The target is a bacterial terminase, or possibly one domain of it, with this sequence: MSLQPDHQGEATSLSISNPRAALALVEHYRKHGFKDAGELLKFIEAFWGLRLPRAKVCPEHTPPAEYVNAAFFEEVQNCVCWANRGGGKTLNGALATWLDSVFKPGCETKILGGSLEQSQKMYSHIQERFATSSFTHLVEGEMLKTFTKMAGGGSIQILTASSKSVRGPHPQKLKLDEVDEIDPELYEAALFIPQTARKIKASIQIYSTMHKAYGLMNRVITEAAESGFRIFKWCIFDVMEKCVGRDCEACALWEDCGGRARNADGFIKIDDAITKKRMASREAWEAEALCLMPSQEGLIYREFDPSIHVVSDIG

The starting design is a 69-residue minibinder with two helices joined by a loop: SEEEELEEEYEEEYEPYIEKLLEIVDLMLENDGESEEYKKEASKLNKEAEEMDEKVSKIKDKIEEVRAQ

Co-folded model of the target and the binder:
Amino acid sequence: MSLQPDHQGEATSLSISNPRAALALVEHYRKHGFKDAGELLKFIEAFWGLRLPRAKVCPEHTPPAEYVNAAFFEEVQNCVCWANRGGGKTLNGALATWLDSVFKPGCETKILGGSLEQSQKMYSHIQERFATSSFTHLVEGEMLKTFTKMAGGGSIQILTASSKSVRGPHPQKLKLDEVDEIDPELYEAALFIPQTARKIKASIQIYSTMHKAYGLMNRVITEAAESGFRIFKWCIFDVMEKCVGRDCEACALWEDCGGRARNADGFIKIDDAITKKRMASREAWEAEALCLMPSQEGLIYREFDPSIHVVSDIG
Amino acid sequence: SEEEELEEEYEEEYEPYIEKLLEIVDLMLENDGESEEYKKEASKLNKEAEEMDEKVSKIKDKIEEVRAQ
Repeated sequence: MSLQPDHQGEATSLSISNPRAALALVEHYRKHGFKDAGELLKFIEAFWGLRLPRAKVCPEHTPPAEYVNAAFFEEVQNCVCWANRGGGKTLNGALATWLDSVFKPGCETKILGGSLEQSQKMYSHIQERFATSSFTHLVEGEMLKTFTKMAGGGSIQILTASSKSVRGPHPQKLKLDEVDEIDPELYEAALFIPQTARKIKASIQIYSTMHKAYGLMNRVITEAAESGFRIFKWCIFDVMEKCVGRDCEACALWEDCGGRARNADGFIKIDDAITKKRMASREAWEAEALCLMPSQEGLIYREFDPSIHVVSDIG
Repeated sequence: SEEEELEEEYEEEYEPYIEKLLEIVDLMLENDGESEEYKKEASKLNKEAEEMDEKVSKIKDKIEEVRAQ
């Protein structure tokens, strides 16, 4: 389902009504590039109908627009999007893939999830955008269930969980969706797939919530600096709609929000967030909405003083 | 040559066409899409772009015809 509040169907806001006009704009940007991040975001809004959240709401978090811009302009190589459930991580990965495929001739992308169904979630967003717009002619032939060839060169391929699917030609881009659901042995093999070619940089891009205390995503995040992965992190408040006129003293979100939603520019309805907080355990809310590390009960890393041999707290 | 003259004509018509398309994009982003003023301006710009598209396409077709000779 769409994670954005605005219209996701036909590009009714784009009054350019024929495929030749849409292609002309694509060719213009292929030839001249996008001037800056602002121009890219305009294109995305006009042609995808998505106004990407871009406000810096939570301290030390990154809005989804920052990921898309950094990925498209190749300002990062390997990266991980640590995002809340329903926060648009798969949609933003699909968008980044679509942009690479359209504007970087010869870009080969492979998508891997824990199952074919999981891999298809990202691919379906891409299919929908090509099918619901004037862009169907950018695809060579038909979009197949697991493979699309671009008219100008390049491709998008869904990999299955089998070792056979991770072999073959090296893509420039590898997208790993819901990495906690990917077999660790398959993940290790997949890390060797991307290869820089045709002036397009190799990149591994990972998207997940952090719902397992000792899962692969936890390892990716804790080792990111050493492994050279840039972290893009957004929680529910970073993608929330702007809060207007609410009484913070009466708000169920107050203890976590602290007023930050007043600066938000996203799409998640505040009332939906309140409902989810009331229904969820605190542990689930912290992991799935706030993007906090899952609790590791019994671990002692608060105020530990070895000189007195006894820990005073466990947090 | 005929091809060179057509290519020059193409570039002369192509640049304004792209500028018109970008103007349409800017209009789309500046409005909520509901006002009658927006709809009227969008309709006008779309019509202008369609006319420019026809010109550009005809020149492109002539170039391809000449190259096939």

The binder's first helix lays Tyr17, Ile18, Leu21 and Leu22 across a patch formed by target Ile16, Ala21, Ala24, Leu25 and His28. Farther along, binder Asp26 forms a salt bridge with target Lys42. From the second helix, Asn46 hydrogen-bonds to target Ser15, while Asp53 and Ser57 meet target Arg20. All structures and outcomes here are computed rather than measured, with effects on binding predicted from modelled interfaces. Each variant is made from the best design so far and compared with it.

Problem: Binder Val25, in the first helix, only grazes target Leu25, Lys42, Ala46 and Phe47. What does Val25→Ile do?

Solution: Predicted binding is stronger, and the swap is kept. Ile25 packs against target Ile16 and Ala46. Isoleucine is valine with one more carbon, which probably lets it fill hydrophobic space that valine leaves open.

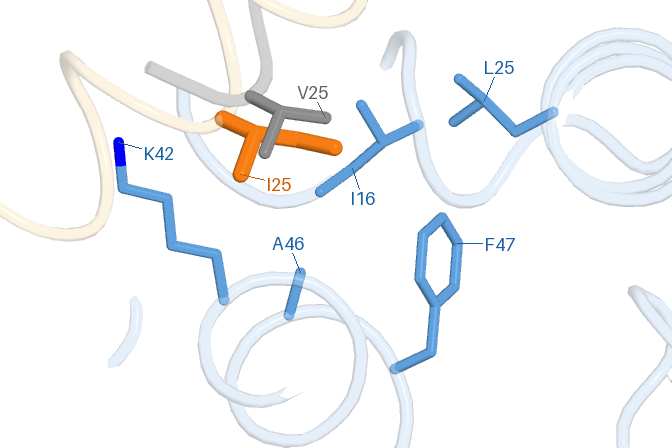
Val25→Ile is shown with target Ile16, Leu25, Lys42, Ala46 and Phe47, with the old side chain gray, the new one orange and target residues blue. These views use one predicted model apiece and draw its polar contacts as dashes; the description keeps to bonds found in a majority of the models.

Problem: Binder Ile25 now rests against target Ile16 and Ala46. How does Ile25→Phe compare?

Solution: This variant is predicted to bind far more weakly, so isoleucine stays. Phe25 keeps both partners and adds target Lys42 and Phe43, but binder Ile18 loses touch with target Leu25. The rigid ring may be too bulky to let the rest of the helix settle.

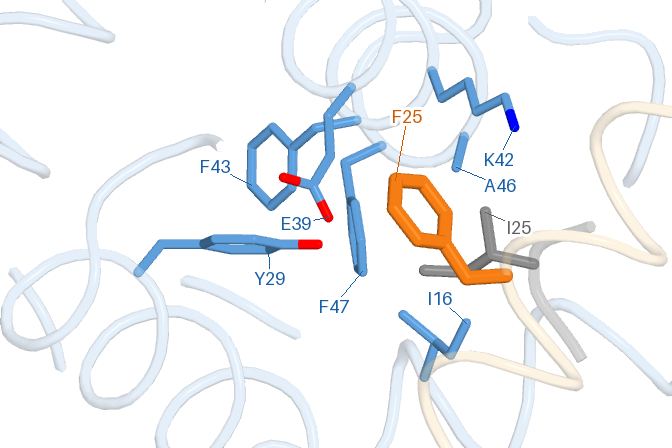
Ile25→Phe is shown with target Ile16, Tyr29, Glu39, Lys42, Phe43, Ala46 and Phe47.

Problem: Binder Leu21 lies against target Ala21 and Leu25, and binder Met28 against target Thr12, Ile16 and Ala46. Binder Asn46 hydrogen-bonds to target Ser15 and the backbone of target Ala11. What follows from Leu21→Val/Met28→Ser/Asn46→Leu?

Solution: Predicted binding is much weaker, and the variant is dropped. No reliable placement of the binder emerges, so there are no new contacts to read. Shrinking two hydrophobic side chains while removing a hydrogen-bonding amide plausibly costs too much, but the blame cannot be assigned to any one swap.

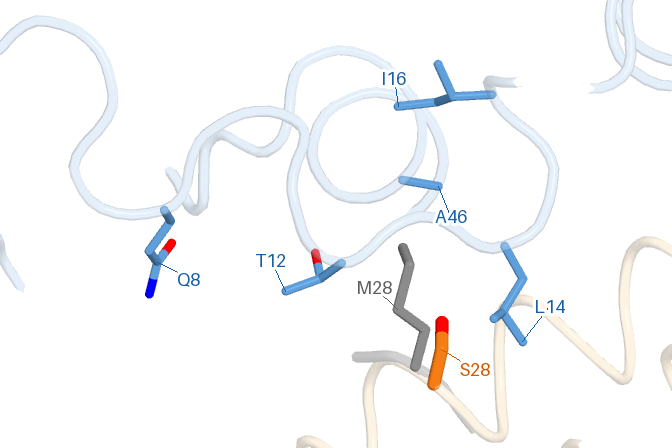
Met28→Ser is shown with target Gln8, Thr12, Leu14, Ile16 and Ala46.

Problem: Binder Lys60, in the second helix, has no lasting contact with the target. Does Lys60→Arg matter?

Solution: Predicted binding is about the same, and lysine is retained. Arg60 forms a salt bridge with target Glu27, and binder Glu11 gains one with target Lys31. Such pairs at the edge of an interface may add little because water competes for the charges.

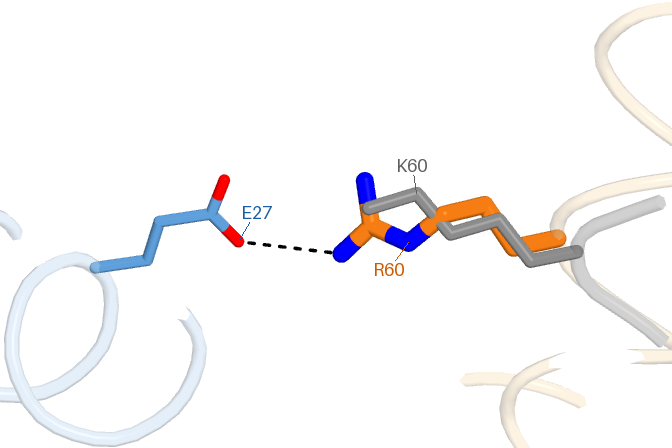
Lys60→Arg is shown with target Glu27.

Problem: Binder Asn46 makes hydrogen bonds to Ser15 and the Ala11 backbone of the target. What happens with Asn46→Tyr alone?

Solution: The variant is predicted to bind more weakly and is set aside. Tyr46 packs against target Leu14 and Ser15, but the hydrogen bonds are gone. A target loop with exposed backbone groups seems better served by a small amide than by a ring.

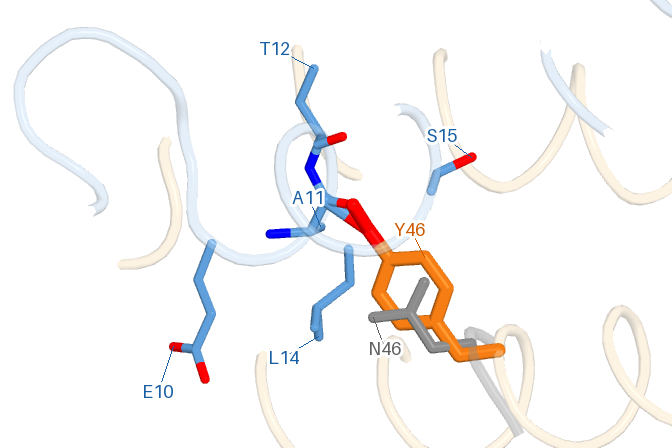
Asn46→Tyr is shown with target Glu10, Ala11, Thr12, Leu14 and Ser15.

Problem: Binder Ala49, in the second helix, just brushes target Ser15. What is the effect of Ala49→Asp?

Solution: Weaker binding is predicted, so alanine remains. Asp49 packs against target Asn18 and hydrogen-bonds to it, but the binder shifts. Despite some gains, including a salt bridge from binder Glu11 to target Lys31, binder Tyr14, Leu21 and Leu22 lose contacts with target Ala24, Ala21 and Leu25, respectively. Accommodating the carboxylate appears to unsettle the first helix.

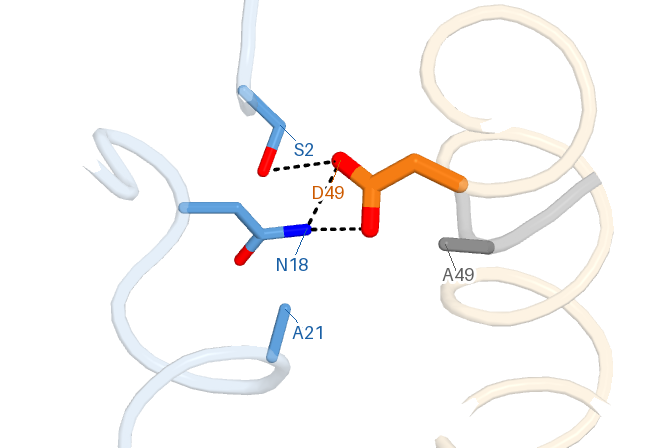
Ala49→Asp is shown with target Ser2, Asn18 and Ala21, with the old binder laid onto the new pose.

Problem: Binder Asp32, in the connecting loop, makes only glancing contact with target His7. What does Asp32→Glu change?

Solution: Predicted binding hardly moves, and the swap is not kept. Glu32 finds no consistent partner, so it probably just carries the same charge farther into solvent.

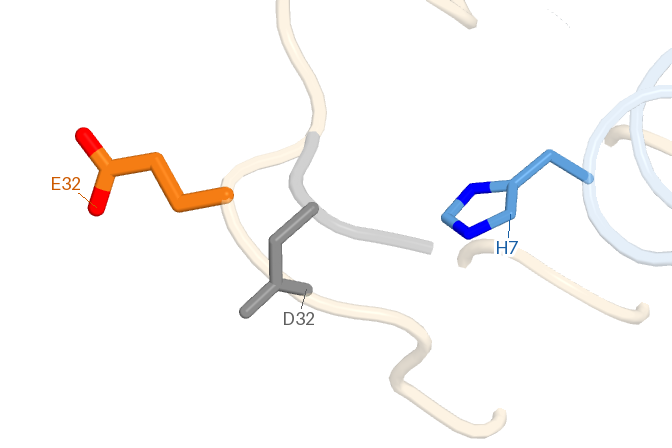
Asp32→Glu is shown with target His7.

Problem: Binder Asp53, in the second helix, forms a salt bridge with target Arg20. How does Asp53→Glu fare?

Solution: The variant is predicted to bind more tightly and becomes the best design so far. Glu53 packs against Arg20, though without a salt bridge in this model. Binder Met28 and Asn46 gain packing with target Ala11 and Ser15, while binder Ile18 and Leu22 lose target Leu25, and binder Ser57 loses its hydrogen bond to Arg20. The longer side chain may fit the arginine better, but these mixed changes do not clearly explain the gain.

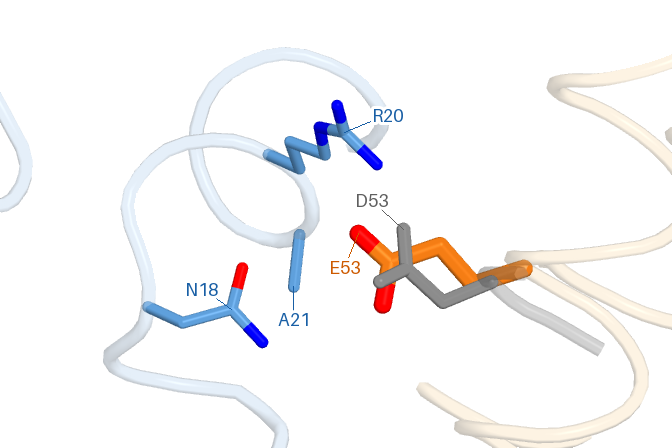
Asp53→Glu is shown with target Asn18, Arg20 and Ala21.

Problem: Binder Ile25 contacts target Ile16 and Ala46, binder Asp26 pairs with target Lys42, and binder Glu53 leans on target Arg20. What comes of Ile25→Val/Asp26→Ser/Glu53→Ala?

Solution: Predicted binding is weaker, and none of these swaps is carried forward. Val25 keeps only Ile16, Ser26 has no steady partner, and Ala53 still touches Arg20. The binder shifts, and its Glu54 picks up a salt bridge to that arginine, while its Leu21 loses target Ile16. Thinner packing and the lost Lys42 pairing could both contribute. The earlier comparison of valine with isoleucine supports the first idea, but this variant cannot separate the effects.

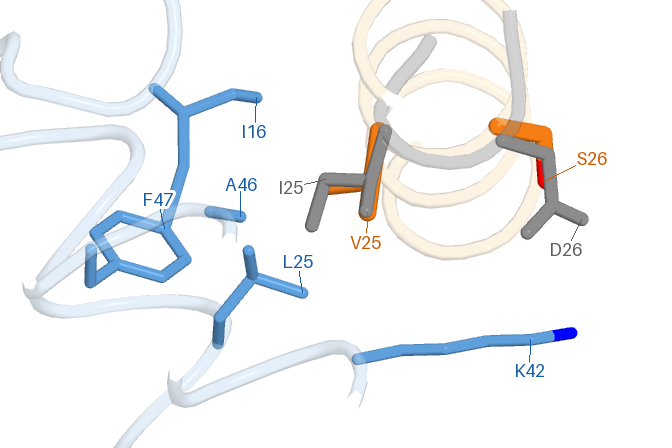
Ile25→Val/Asp26→Ser is shown with target Ile16, Leu25, Lys42, Ala46 and Phe47.

Problem: Binder Glu3, at the start of the first helix, has no stable target contact. What does Glu3→Leu do?

Solution: Predicted binding is essentially unchanged, so glutamate stays. Leu3 also misses the target, leaving its hydrophobic side chain nothing there to cover. Binder Met28 loses contact with target Ala11, at no evident cost.

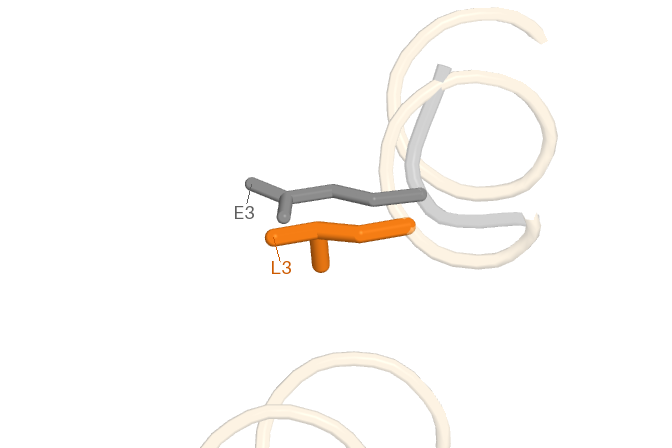
Glu3→Leu is shown, with no target residue close enough to draw.

Problem: Binder Glu34 sits in the loop without a regular target partner. How does Glu34→Asp compare?

Solution: The two designs are predicted to bind about equally, and the swap is left out. Asp34 has no partner either, which likely explains why its shorter reach matters little. Contacts from binder Leu21 to target Ile16 and from binder Met28 to target Ala11 lapse without altering the outcome.

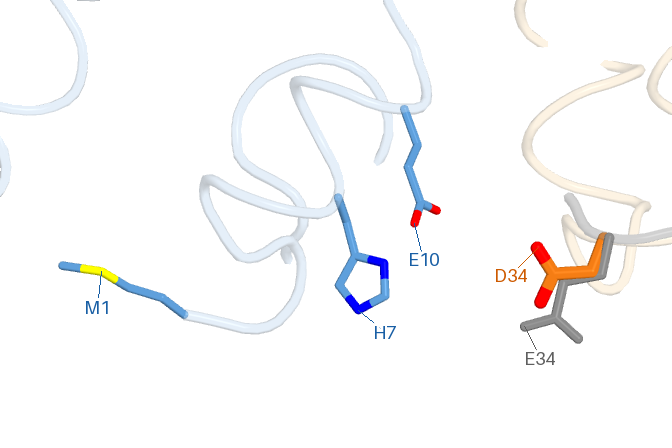
Glu34→Asp is shown with target Met1, His7 and Glu10.

Problem: In the binder's first helix, Glu15 has no steady contact, Leu22 skims target Leu25, Tyr29 and Glu39, and Met28 packs against target Ala11, Ile16 and Ala46. What results from Glu15→Met/Leu22→Gln/Met28→Gln?

Solution: Predicted binding is stronger, and all three swaps are carried forward. Met15 packs against target His28, and Gln22 hydrogen-bonds to target Tyr29 and Glu39. Gln28 lies along target Leu14 and Ser15, bonding to the serine's backbone. The binder shifts: its Ile24 and Tyr38 reach Ser15, its Tyr14 trades bonds to the target backbone for one to the His28 side chain, and its Ile18 leaves target Ala24. The amides plausibly suit the polar groups bordering the hydrophobic patch, although no single swap can be credited.

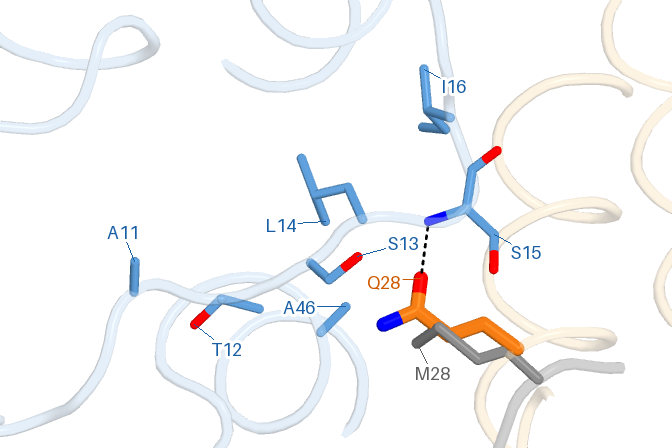
Met28→Gln is shown with target Ala11, Thr12, Ser13, Leu14, Ser15, Ile16 and Ala46.

Problem: Binder Glu5, early in the first helix, makes no persistent target contact. What does the charge reversal Glu5→Arg do?

Solution: There is no appreciable change in predicted binding, and glutamate is retained. Arg5 does not reach the target either, so it is probably too distant for its charge to matter.

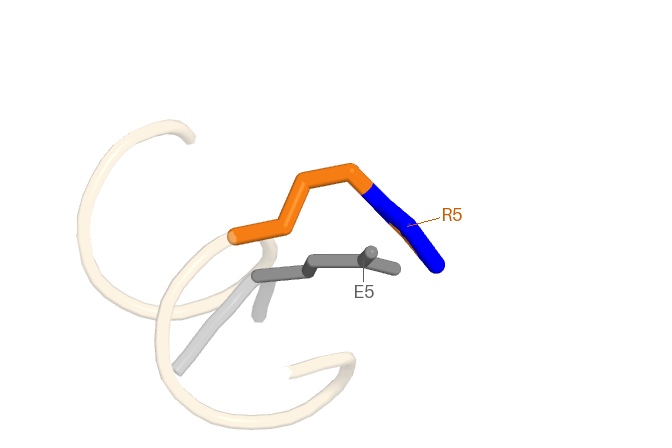
Glu5→Arg is shown, with no target residue near enough to draw.

Problem: Binder Ile25 still packs against target Ile16 and Ala46. What happens with Ile25→Glu?

Solution: The variant is predicted to bind much more weakly and is discarded. Glu25 touches target Leu25 and Ala46 and hydrogen-bonds to target Tyr29, but gives up Ile16. Binder Ile24 and Gln28 gain bonds to target Ser15, while binder Tyr38 loses its own. The likely cost is burying a charge among hydrophobic residues, which the new bonds do not repay.

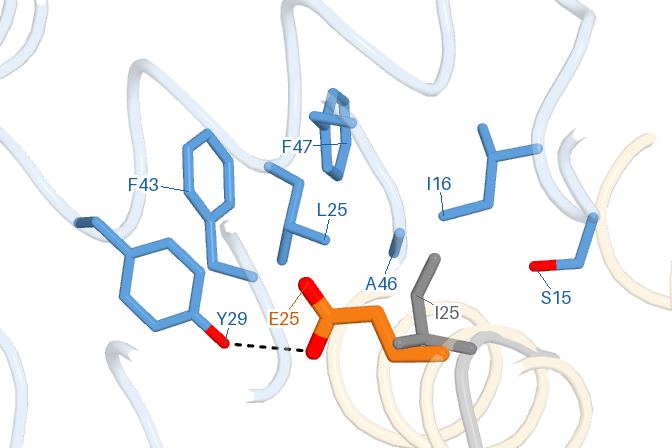
Ile25→Glu is shown with target Ser15, Ile16, Leu25, Tyr29, Phe43, Ala46 and Phe47.

The best design overall carries Glu15→Met/Leu22→Gln/Val25→Ile/Met28→Gln/Asp53→Glu. It has a confidently modelled interface and is predicted to bind far more tightly than the starting design. Its sequence is: SEEEELEEEYEEEYMPYIEKLQEIIDLQLENDGESEEYKKEASKLNKEAEEMEEKVSKIKDKIEEVRAQ

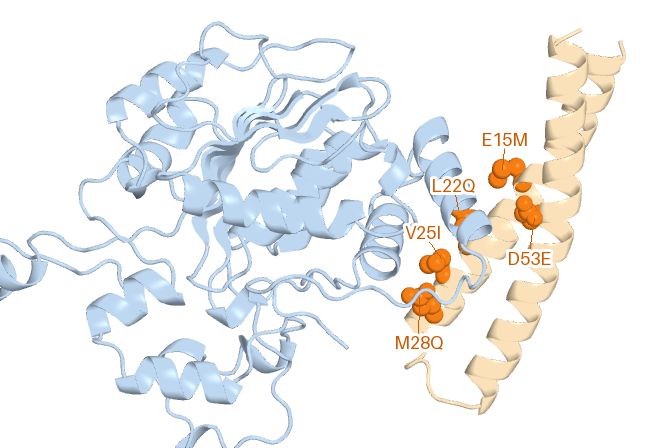
The final complex shows the target in pale blue, the binder in pale orange and the side chains that differ from the start as orange spheres.

The predictions favor a hydrophobic center, with binder Leu21, Ile24 and Ile25 gathered around target Ile16. Position 25 is particular about size and chemistry: isoleucine does better than valine, and far better than phenylalanine or glutamate. To one side, binder Tyr14, Met15 and Ile18 cover target His28, and binder Tyr17 rests on target Ala24.

Around this center, the predictions favor polar side chains matched to their neighbors. Binder Gln22 bonds to target Tyr29 and Glu39, while binder Gln28, Tyr38 and Asn46 bond to the target loop around Ser15, though the glutamines are supported only as part of a combined change. Acidic binder Asp26 and Glu53 form salt bridges with target Lys42 and Arg20 in the final model, with glutamate preferred over aspartate at 53.

The swaps to avoid are a bulky ring or a negative charge at binder position 25, tyrosine at 46 and aspartate at 49, even though each makes new contacts. The swaps tried at outlying binder positions 3, 5, 32, 34 and 60 make little predicted difference.